Our target is a MarR-type helix-turn-helix protein from Alphaproteobacteria, or possibly one domain of it. The site we will look at is built from helices and the loops beside them, and it mixes charged side chains with hydrophobic ones.

Here is the target's sequence: MESEGTMLRQSFTYQLASIAEDAVRPPARLFELRFGLNVHDLRVLRLIDDQPGVTFTSLAKQTKFERSATSRILSRLIKAKLVRREIDEDDARHFRLFVTEAGVALRSKADPLSLEMEALILSALTEGERSEFRRMLDKLSGWLATEFPEQLARRYPDAAAPVRRKRQQG

And here is our starting binder, a nanobody of 115 residues: QVQLQESGGGLVQAGGSLRLSCAVSGIISDIILMYWYRQAPGKQRELVAIINAAGTTNYADSAKGRFTISRDNTKNTVYLQMDNLKPEDTAVYYCNAFSVSGEYWGQGTQVTVSS

Here is the predicted structure of the unmutated complex.
Amino acid sequence: MESEGTMLRQSFTYQLASIAEDAVRPPARLFELRFGLNVHDLRVLRLIDDQPGVTFTSLAKQTKFERSATSRILSRLIKAKLVRREIDEDDARHFRLFVTEAGVALRSKADPLSLEMEALILSALTEGERSEFRRMLDKLSGWLATEFPEQLARRYPDAAAPVRRKRQQG
Amino acid sequence: QVQLQESGGGLVQAGGSLRLSCAVSGIISDIILMYWYRQAPGKQRELVAIINAAGTTNYADSAKGRFTISRDNTKNTVYLQMDNLKPEDTAVYYCNAFSVSGEYWGQGTQVTVSS
Repeated sequence: MESEGTMLRQSFTYQLASIAEDAVRPPARLFELRFGLNVHDLRVLRLIDDQPGVTFTSLAKQTKFERSATSRILSRLIKAKLVRREIDEDDARHFRLFVTEAGVALRSKADPLSLEMEALILSALTEGERSEFRRMLDKLSGWLATEFPEQLARRYPDAAAPVRRKRQQG
Repeated sequence: QVQLQESGGGLVQAGGSLRLSCAVSGIISDIILMYWYRQAPGKQRELVAIINAAGTTNYADSAKGRFTISRDNTKNTVYLQMDNLKPEDTAVYYCNAFSVSGEYWGQGTQVTVSS
């Protein structure tokens, strides 16, 4: 007779979480040793570099971390001289965030290693399987970001989270 | 440009201690990361320790708990304090800097640990 734990290990969400954890943990130690930054520090650095002038509020929403965690990461990056902030000329209550020359150089050193690790992680899949997997992940990501919250709210209105705006509007 | 000069190597008995120094000159403000590497005869060069601009450190498993990387910004010097040395620690130790302008290496200093 199968246990409840076996049924959970077969669920979609459990499988995805397990794969993500197993993929990230071993490389994370290498990145910490080589760059002095953990995986979350590198994620935040990249998000800022991709969006010069981003505000803390926008950044915090994108990280999917708690605001306090994002703030602590930002403080570490600033202390390491990888990120700088400037007062927003239009609203002095906000700072605009930028990656420094040092931060750009560090990212340039880290990005090739990230690509190698992704390729190694995906080595179990053929080229065709990788393409189809990406397509299916994109399809699910789109559904989960737009339609799923609305479907959930409609079916369970007393427990629903606020409905998110659709990305595509007619 | 950045120049690195190691010193402090030598012969030490097992269980002893040694402190390596890496004197840093040139455009020091551009340095992002400082490292210690080592290379034993017949082996590949391996990372020992790293320190960033904020003073955050990390260590290879072989060094953790025994070695300490640090820096003194007033002297522009990076140190590797090595305690409880073992014959397996015998190697040439290299200082390495990653900067905005590129990567720089010292010439190395020999550490020999006798039993």

I number residues sequentially along each chain, without an antibody numbering scheme. On the target, the site takes in Arg29 and the stretch from Glu32 to Leu37, then Arg76 and Lys79 to Leu82, and a helical face from Glu101 to Lys109. Every structure and effect I describe is a model's prediction, plausible but never checked by experiment.

Each candidate carries one swap and is compared with the current lead. At first that is the starting nanobody, which the model cannot place reliably on the target.

We begin with A54Y, in the binder's CDR2, and predicted affinity falls. A methyl group becomes a large aromatic ring, but neither version has a dependable pose, so there are no contacts to explain the drop.

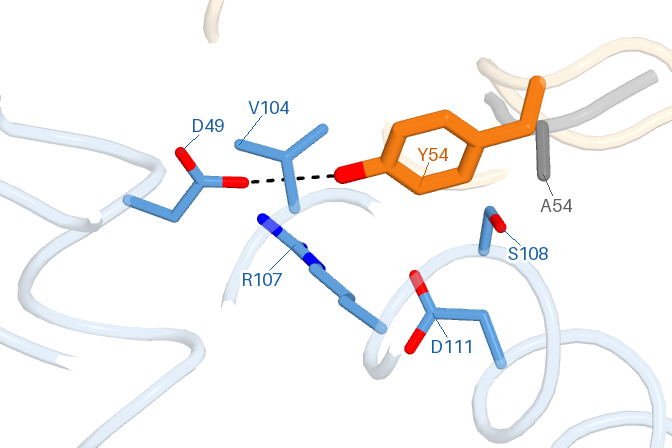
A54Y near target Asp49, Arg107 and Asp111, with the old binder laid onto the new pose; close-ups show the old side chain in gray, the new one in orange and target residues in blue. Each close-up shows one of several predicted models, with close polar atoms joined by dashes; the text follows the consensus of the predictions, so the two can differ.

At the same position, A54D is computed to be unfavorable. The pose stays uncertain. Since an aromatic ring and an acid both do worse than alanine, this spot may prefer something small and nonpolar.

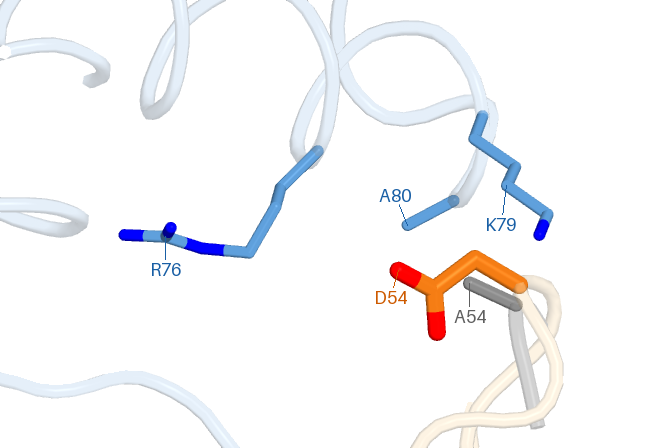
A54D with target Arg76, Lys79 and Ala80.

Next door in CDR2 we have A53L, and predicted affinity goes down. Leucine keeps the hydrophobic character and adds bulk, though without a settled pose we cannot say what that bulk meets.

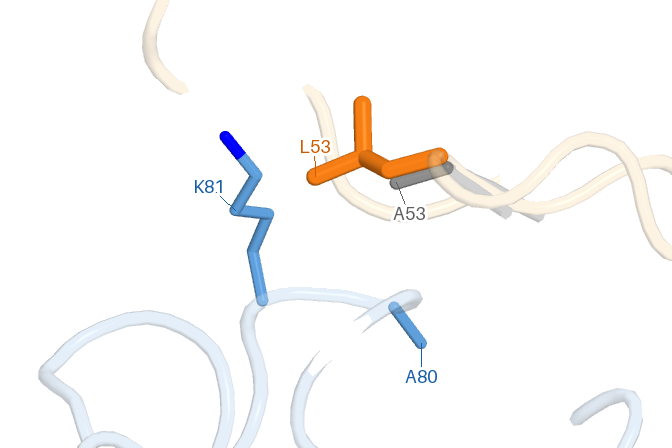
A53L beside target Ala80 and Lys81.

In CDR1, I32L is computed to be unfavorable. These side chains are isomers, so the main change is where they branch. The placement remains too doubtful to show why that matters.

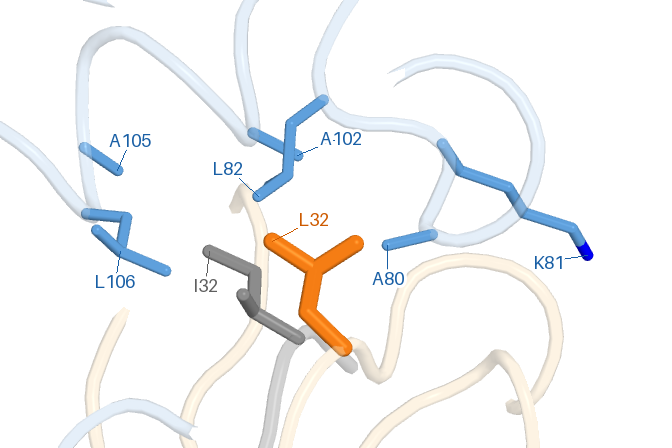
I32L among target Leu82, Ala102, Ala105 and Leu106.

With N58M, back in CDR2, predicted affinity falls. The binder gives up a hydrogen-bonding amide for a flexible, oily chain, and again we have no trustworthy contacts to compare.

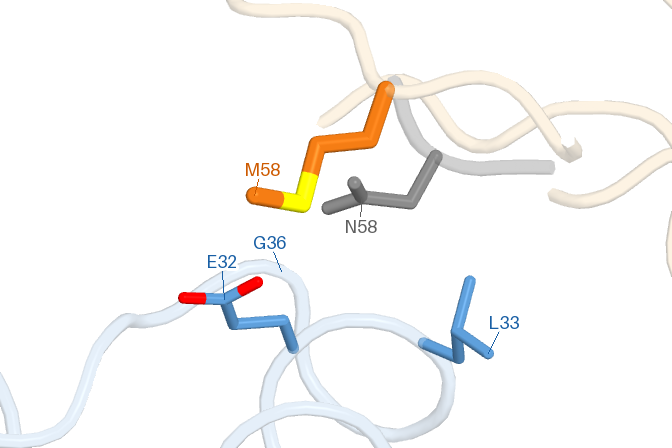
N58M next to target Glu32, Leu33 and Gly36.

Y35M, at the end of CDR1, comes out as unfavorable in the calculation. Methionine has neither tyrosine's ring nor its hydroxyl, and the binder still finds no definite seat.

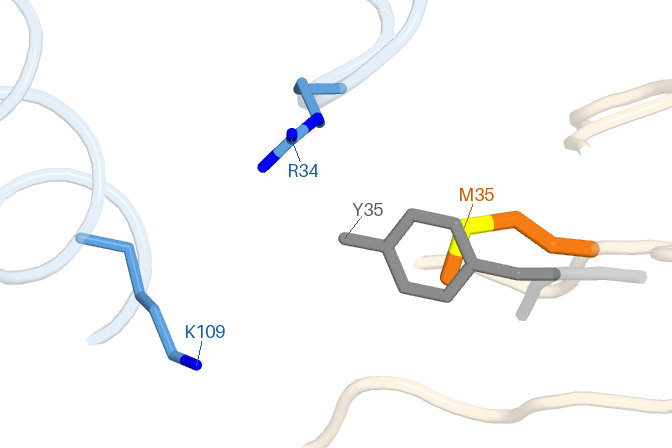
Y35M with target Arg34 and Lys109.

Moving to CDR3, V100E lowers predicted affinity. A compact hydrophobic residue becomes a charged one, which is costly to bury, but with both poses uncertain that explanation is a guess.

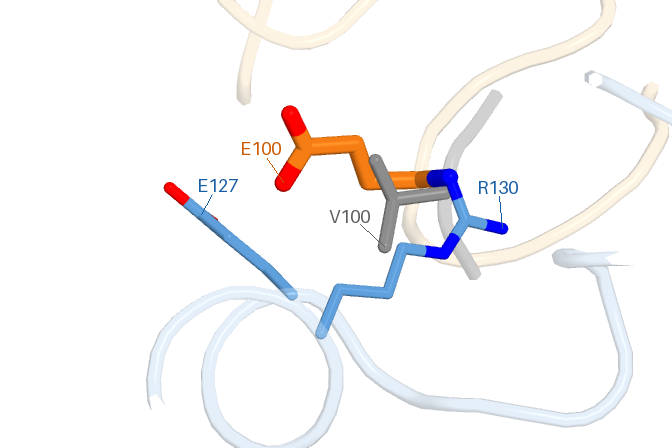
V100E near target Glu127 and Arg130, with the old binder laid onto the new pose.

Now take L33V, in CDR1: predicted affinity rises sharply. Where the binder's Leu33 gave no reliable pose, the model now settles on one, with Val33 just grazing target Arg34 and Phe35. So light a touch hardly accounts for the gain. My inference is that the shorter side chain lets the surrounding loops sit against the target. This candidate becomes the current lead, and the swaps that follow are made on top of it.

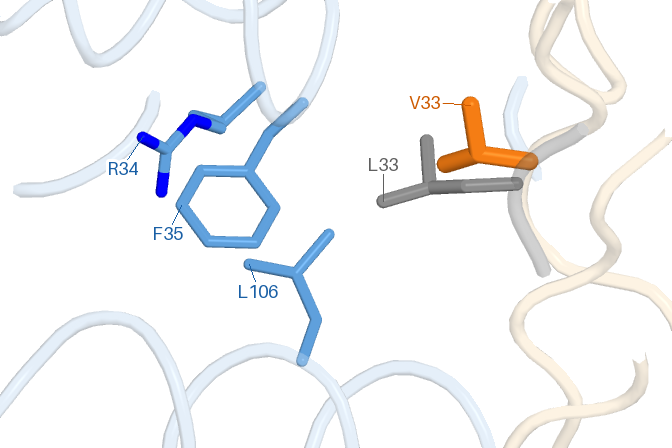
L33V with target Arg34, Phe35 and Leu106.

F98W, in CDR3, is computed to be strongly unfavorable. In the current lead, the binder's Phe98 rests against target Ala105, Leu106 and Lys109, along one face of a helix. With tryptophan, the model loses its pose. Both residues are aromatic, so perhaps the larger double ring does not fit.

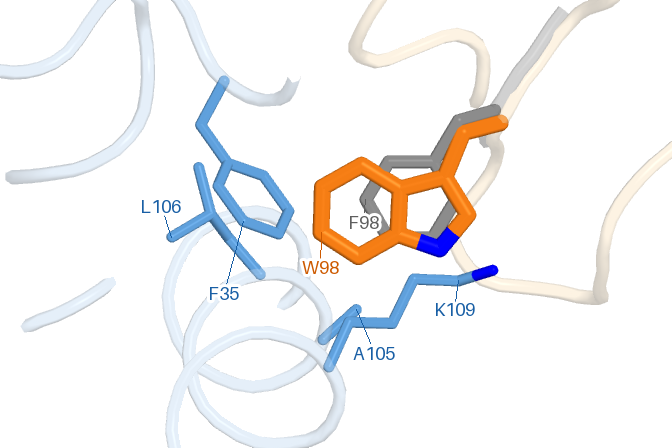
F98W against target Phe35, Ala105, Leu106 and Lys109.

One step along CDR3, S99T leaves predicted affinity essentially unchanged. The binder's serine makes no lasting contact, and threonine, with its extra methyl, only brushes target Ala105. That seems too little to matter, and we keep serine.

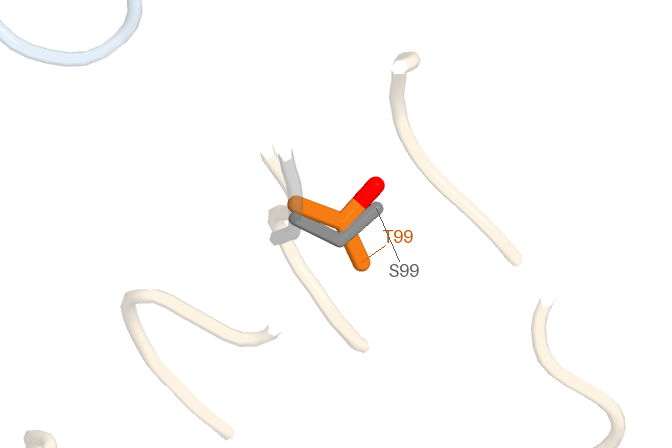
S99T, with no target residue close enough to be drawn.

We return to CDR2 with N58Y, and predicted affinity falls steeply. The binder's Asn58 forms a hydrogen bond to the backbone of target Glu32, whereas tyrosine leaves the pose unresolved. Recall that methionine also did worse here. Both results fit a need for a short polar group at the right distance from that backbone.

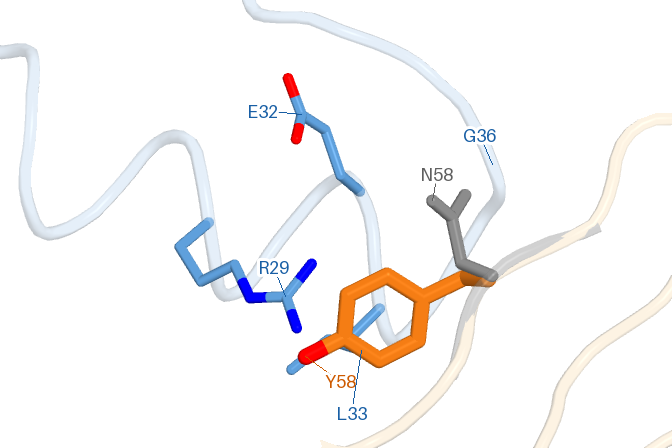
N58Y laid onto the earlier design's pose, with target Arg29, Glu32, Leu33 and Gly36.

Y35T, in CDR1, is computed to be unfavorable. The binder's Tyr35 lies against target Arg34 and hydrogen-bonds to its backbone, while threonine holds no steady contact. Elsewhere, binder Val33 gains packing on target Phe35 and binder Ile50 on Arg34, but binder Ala53 loses target Lys81. Methionine lacks a hydroxyl and threonine lacks reach, so tyrosine probably suits this spot by offering both. It stays.

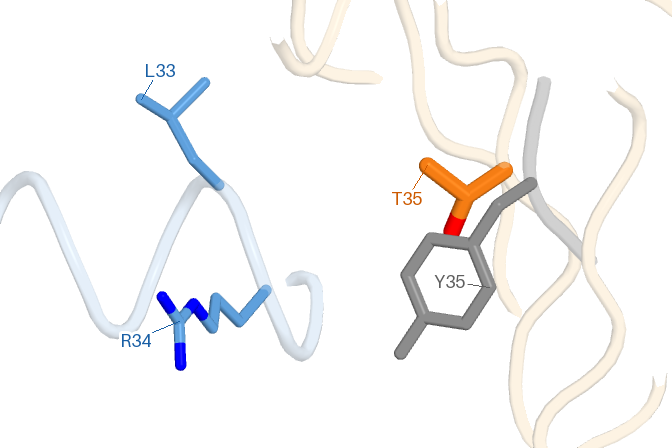
Y35T beside target Leu33 and Arg34.

For I50R, at the start of CDR2, predicted affinity drops a long way. The binder's Ile50 nestles against target Leu33 and Phe35, and with arginine there is no longer a convincing pose. A long, positive side chain is probably a poor match for that hydrophobic patch, especially with target Arg34 nearby.

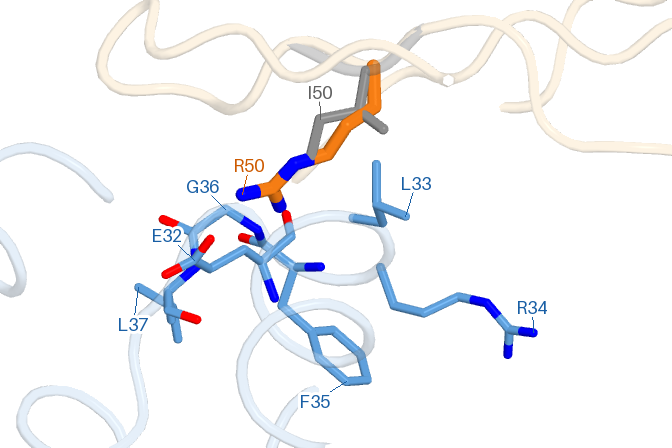
I50R laid onto the earlier design's pose, with the target stretch from Glu32 to Leu37.

In CDR3, V100T is computed to be highly unfavorable. The binder's Val100 packs against target Glu101 and Ala102. Threonine has nearly the same shape, with a hydroxyl replacing one methyl, yet the pose becomes unreliable. Together with the earlier glutamate, this suggests the position needs a nonpolar surface, even beside a charged target residue.

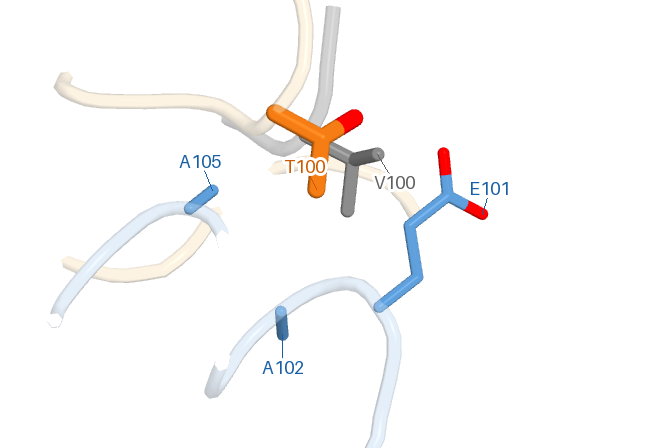
V100T with target Glu101, Ala102 and Ala105.

Here is A53L again, now on the Val33 background, and predicted affinity falls sharply. This time we can see that the binder's Ala53 sits against target Ala80 and Lys81, while leucine leaves no clear pose. Leucine has done worse on both backgrounds, so I infer there is little room in this part of CDR2.

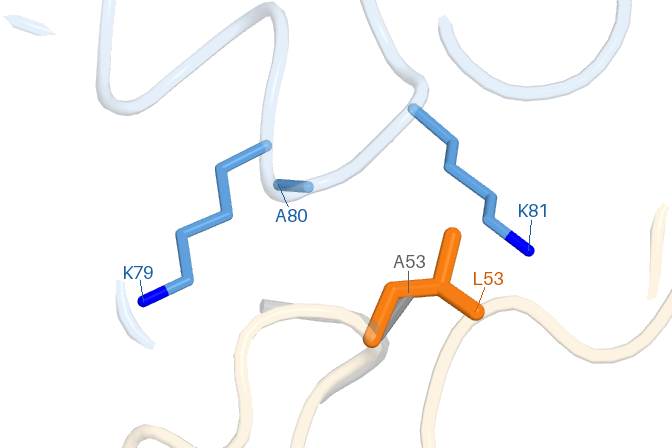
A53L laid onto the earlier design's pose, with target Lys79, Ala80 and Lys81.

Also in CDR2, G55D is computed to be favorable. Neither glycine nor aspartate keeps a steady contact with the target, although binder Ile50 picks up packing on target Arg34. The contacts do not really explain the gain, since Y35T added that same one and fared worse. Aspartate might steady the loop or complement the site's positive charges from a distance. We carry it forward, so the current lead is L33V/G55D.

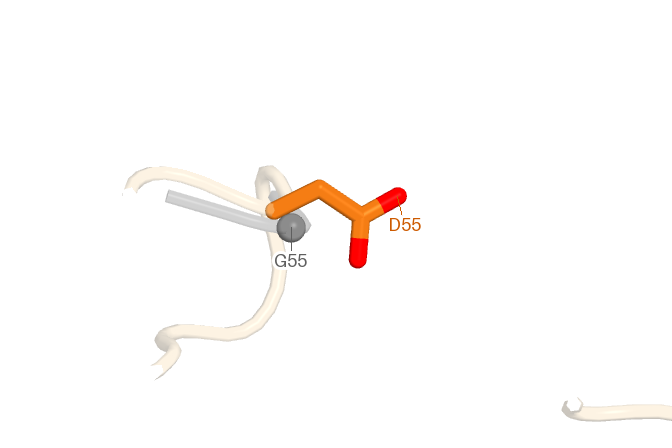
G55D, with no target residue near enough to be drawn.

With T56I, the neighboring CDR2 swap, predicted affinity holds about level. Threonine and isoleucine both lean on target Gly36, so the hydroxyl appears dispensable and the extra hydrophobic bulk seems to add little. The binder keeps Thr56.

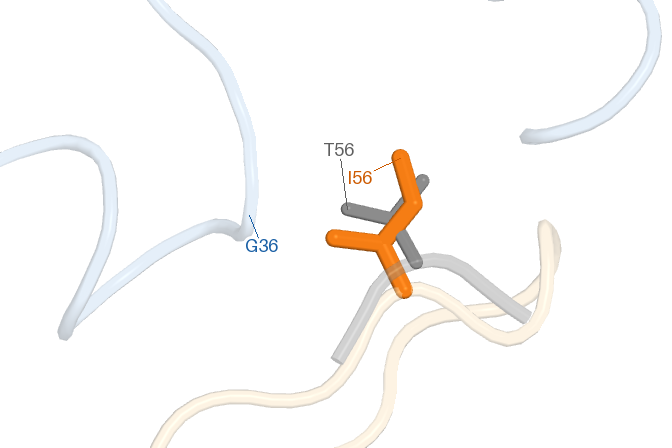
T56I beside target Gly36.

That leaves L33V/G55D as our best design. Its predicted affinity is far above that of the start, and the model has moderate confidence in its interface.

Its sequence is: QVQLQESGGGLVQAGGSLRLSCAVSGIISDIIVMYWYRQAPGKQRELVAIINAADTTNYADSAKGRFTISRDNTKNTVYLQMDNLKPEDTAVYYCNAFSVSGEYWGQGTQVTVSS

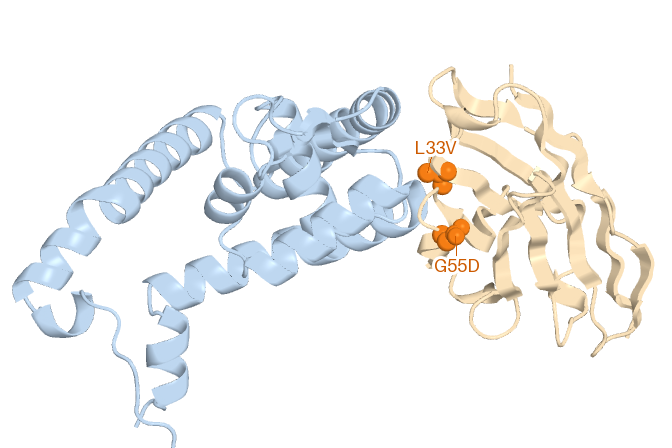
The whole final complex, with the target in pale blue, the binder in pale orange and the side chains changed by L33V/G55D as orange spheres.

So what does this target want from a binder? Along its stretch from Glu32 to Gly36, the predictions favor hydrophobic packing combined with hydrogen bonds to the backbone. Binder Ile50 covers target Leu33, Arg34 and Phe35, with framework Leu47 also meeting Leu33. Binder Tyr35, Asn52 and Asn58 bond to the backbone of target Arg34, Phe35 and Glu32, respectively.

Against the target's Lys79 to Lys81, the model favors small side chains, the binder's Ala53 and Ala54. On the helix from Glu101 to Lys109, it favors nonpolar residues of the right shape: binder Ile32, Phe98 and Val100. At the edges, binder Glu103 forms a salt bridge with target Lys109, and binder Asp61 forms one with target Arg29. That arginine also bonds to the backbone of binder Tyr59 and lies close to the like charge of binder Lys64. No swap tests these edge contacts, or those of Leu47 and Asn52.

Finally, the predictions favor valine over leucine at binder position 33 and aspartate over glycine at 55, though both have little or no direct contact, and they tolerate the modest changes tried at 56 and 99. They argue against extra bulk at 53, 54 and 98, a positive charge at 50, polarity at 100, and giving up the hydrogen-bonding side chains at 35 and 58.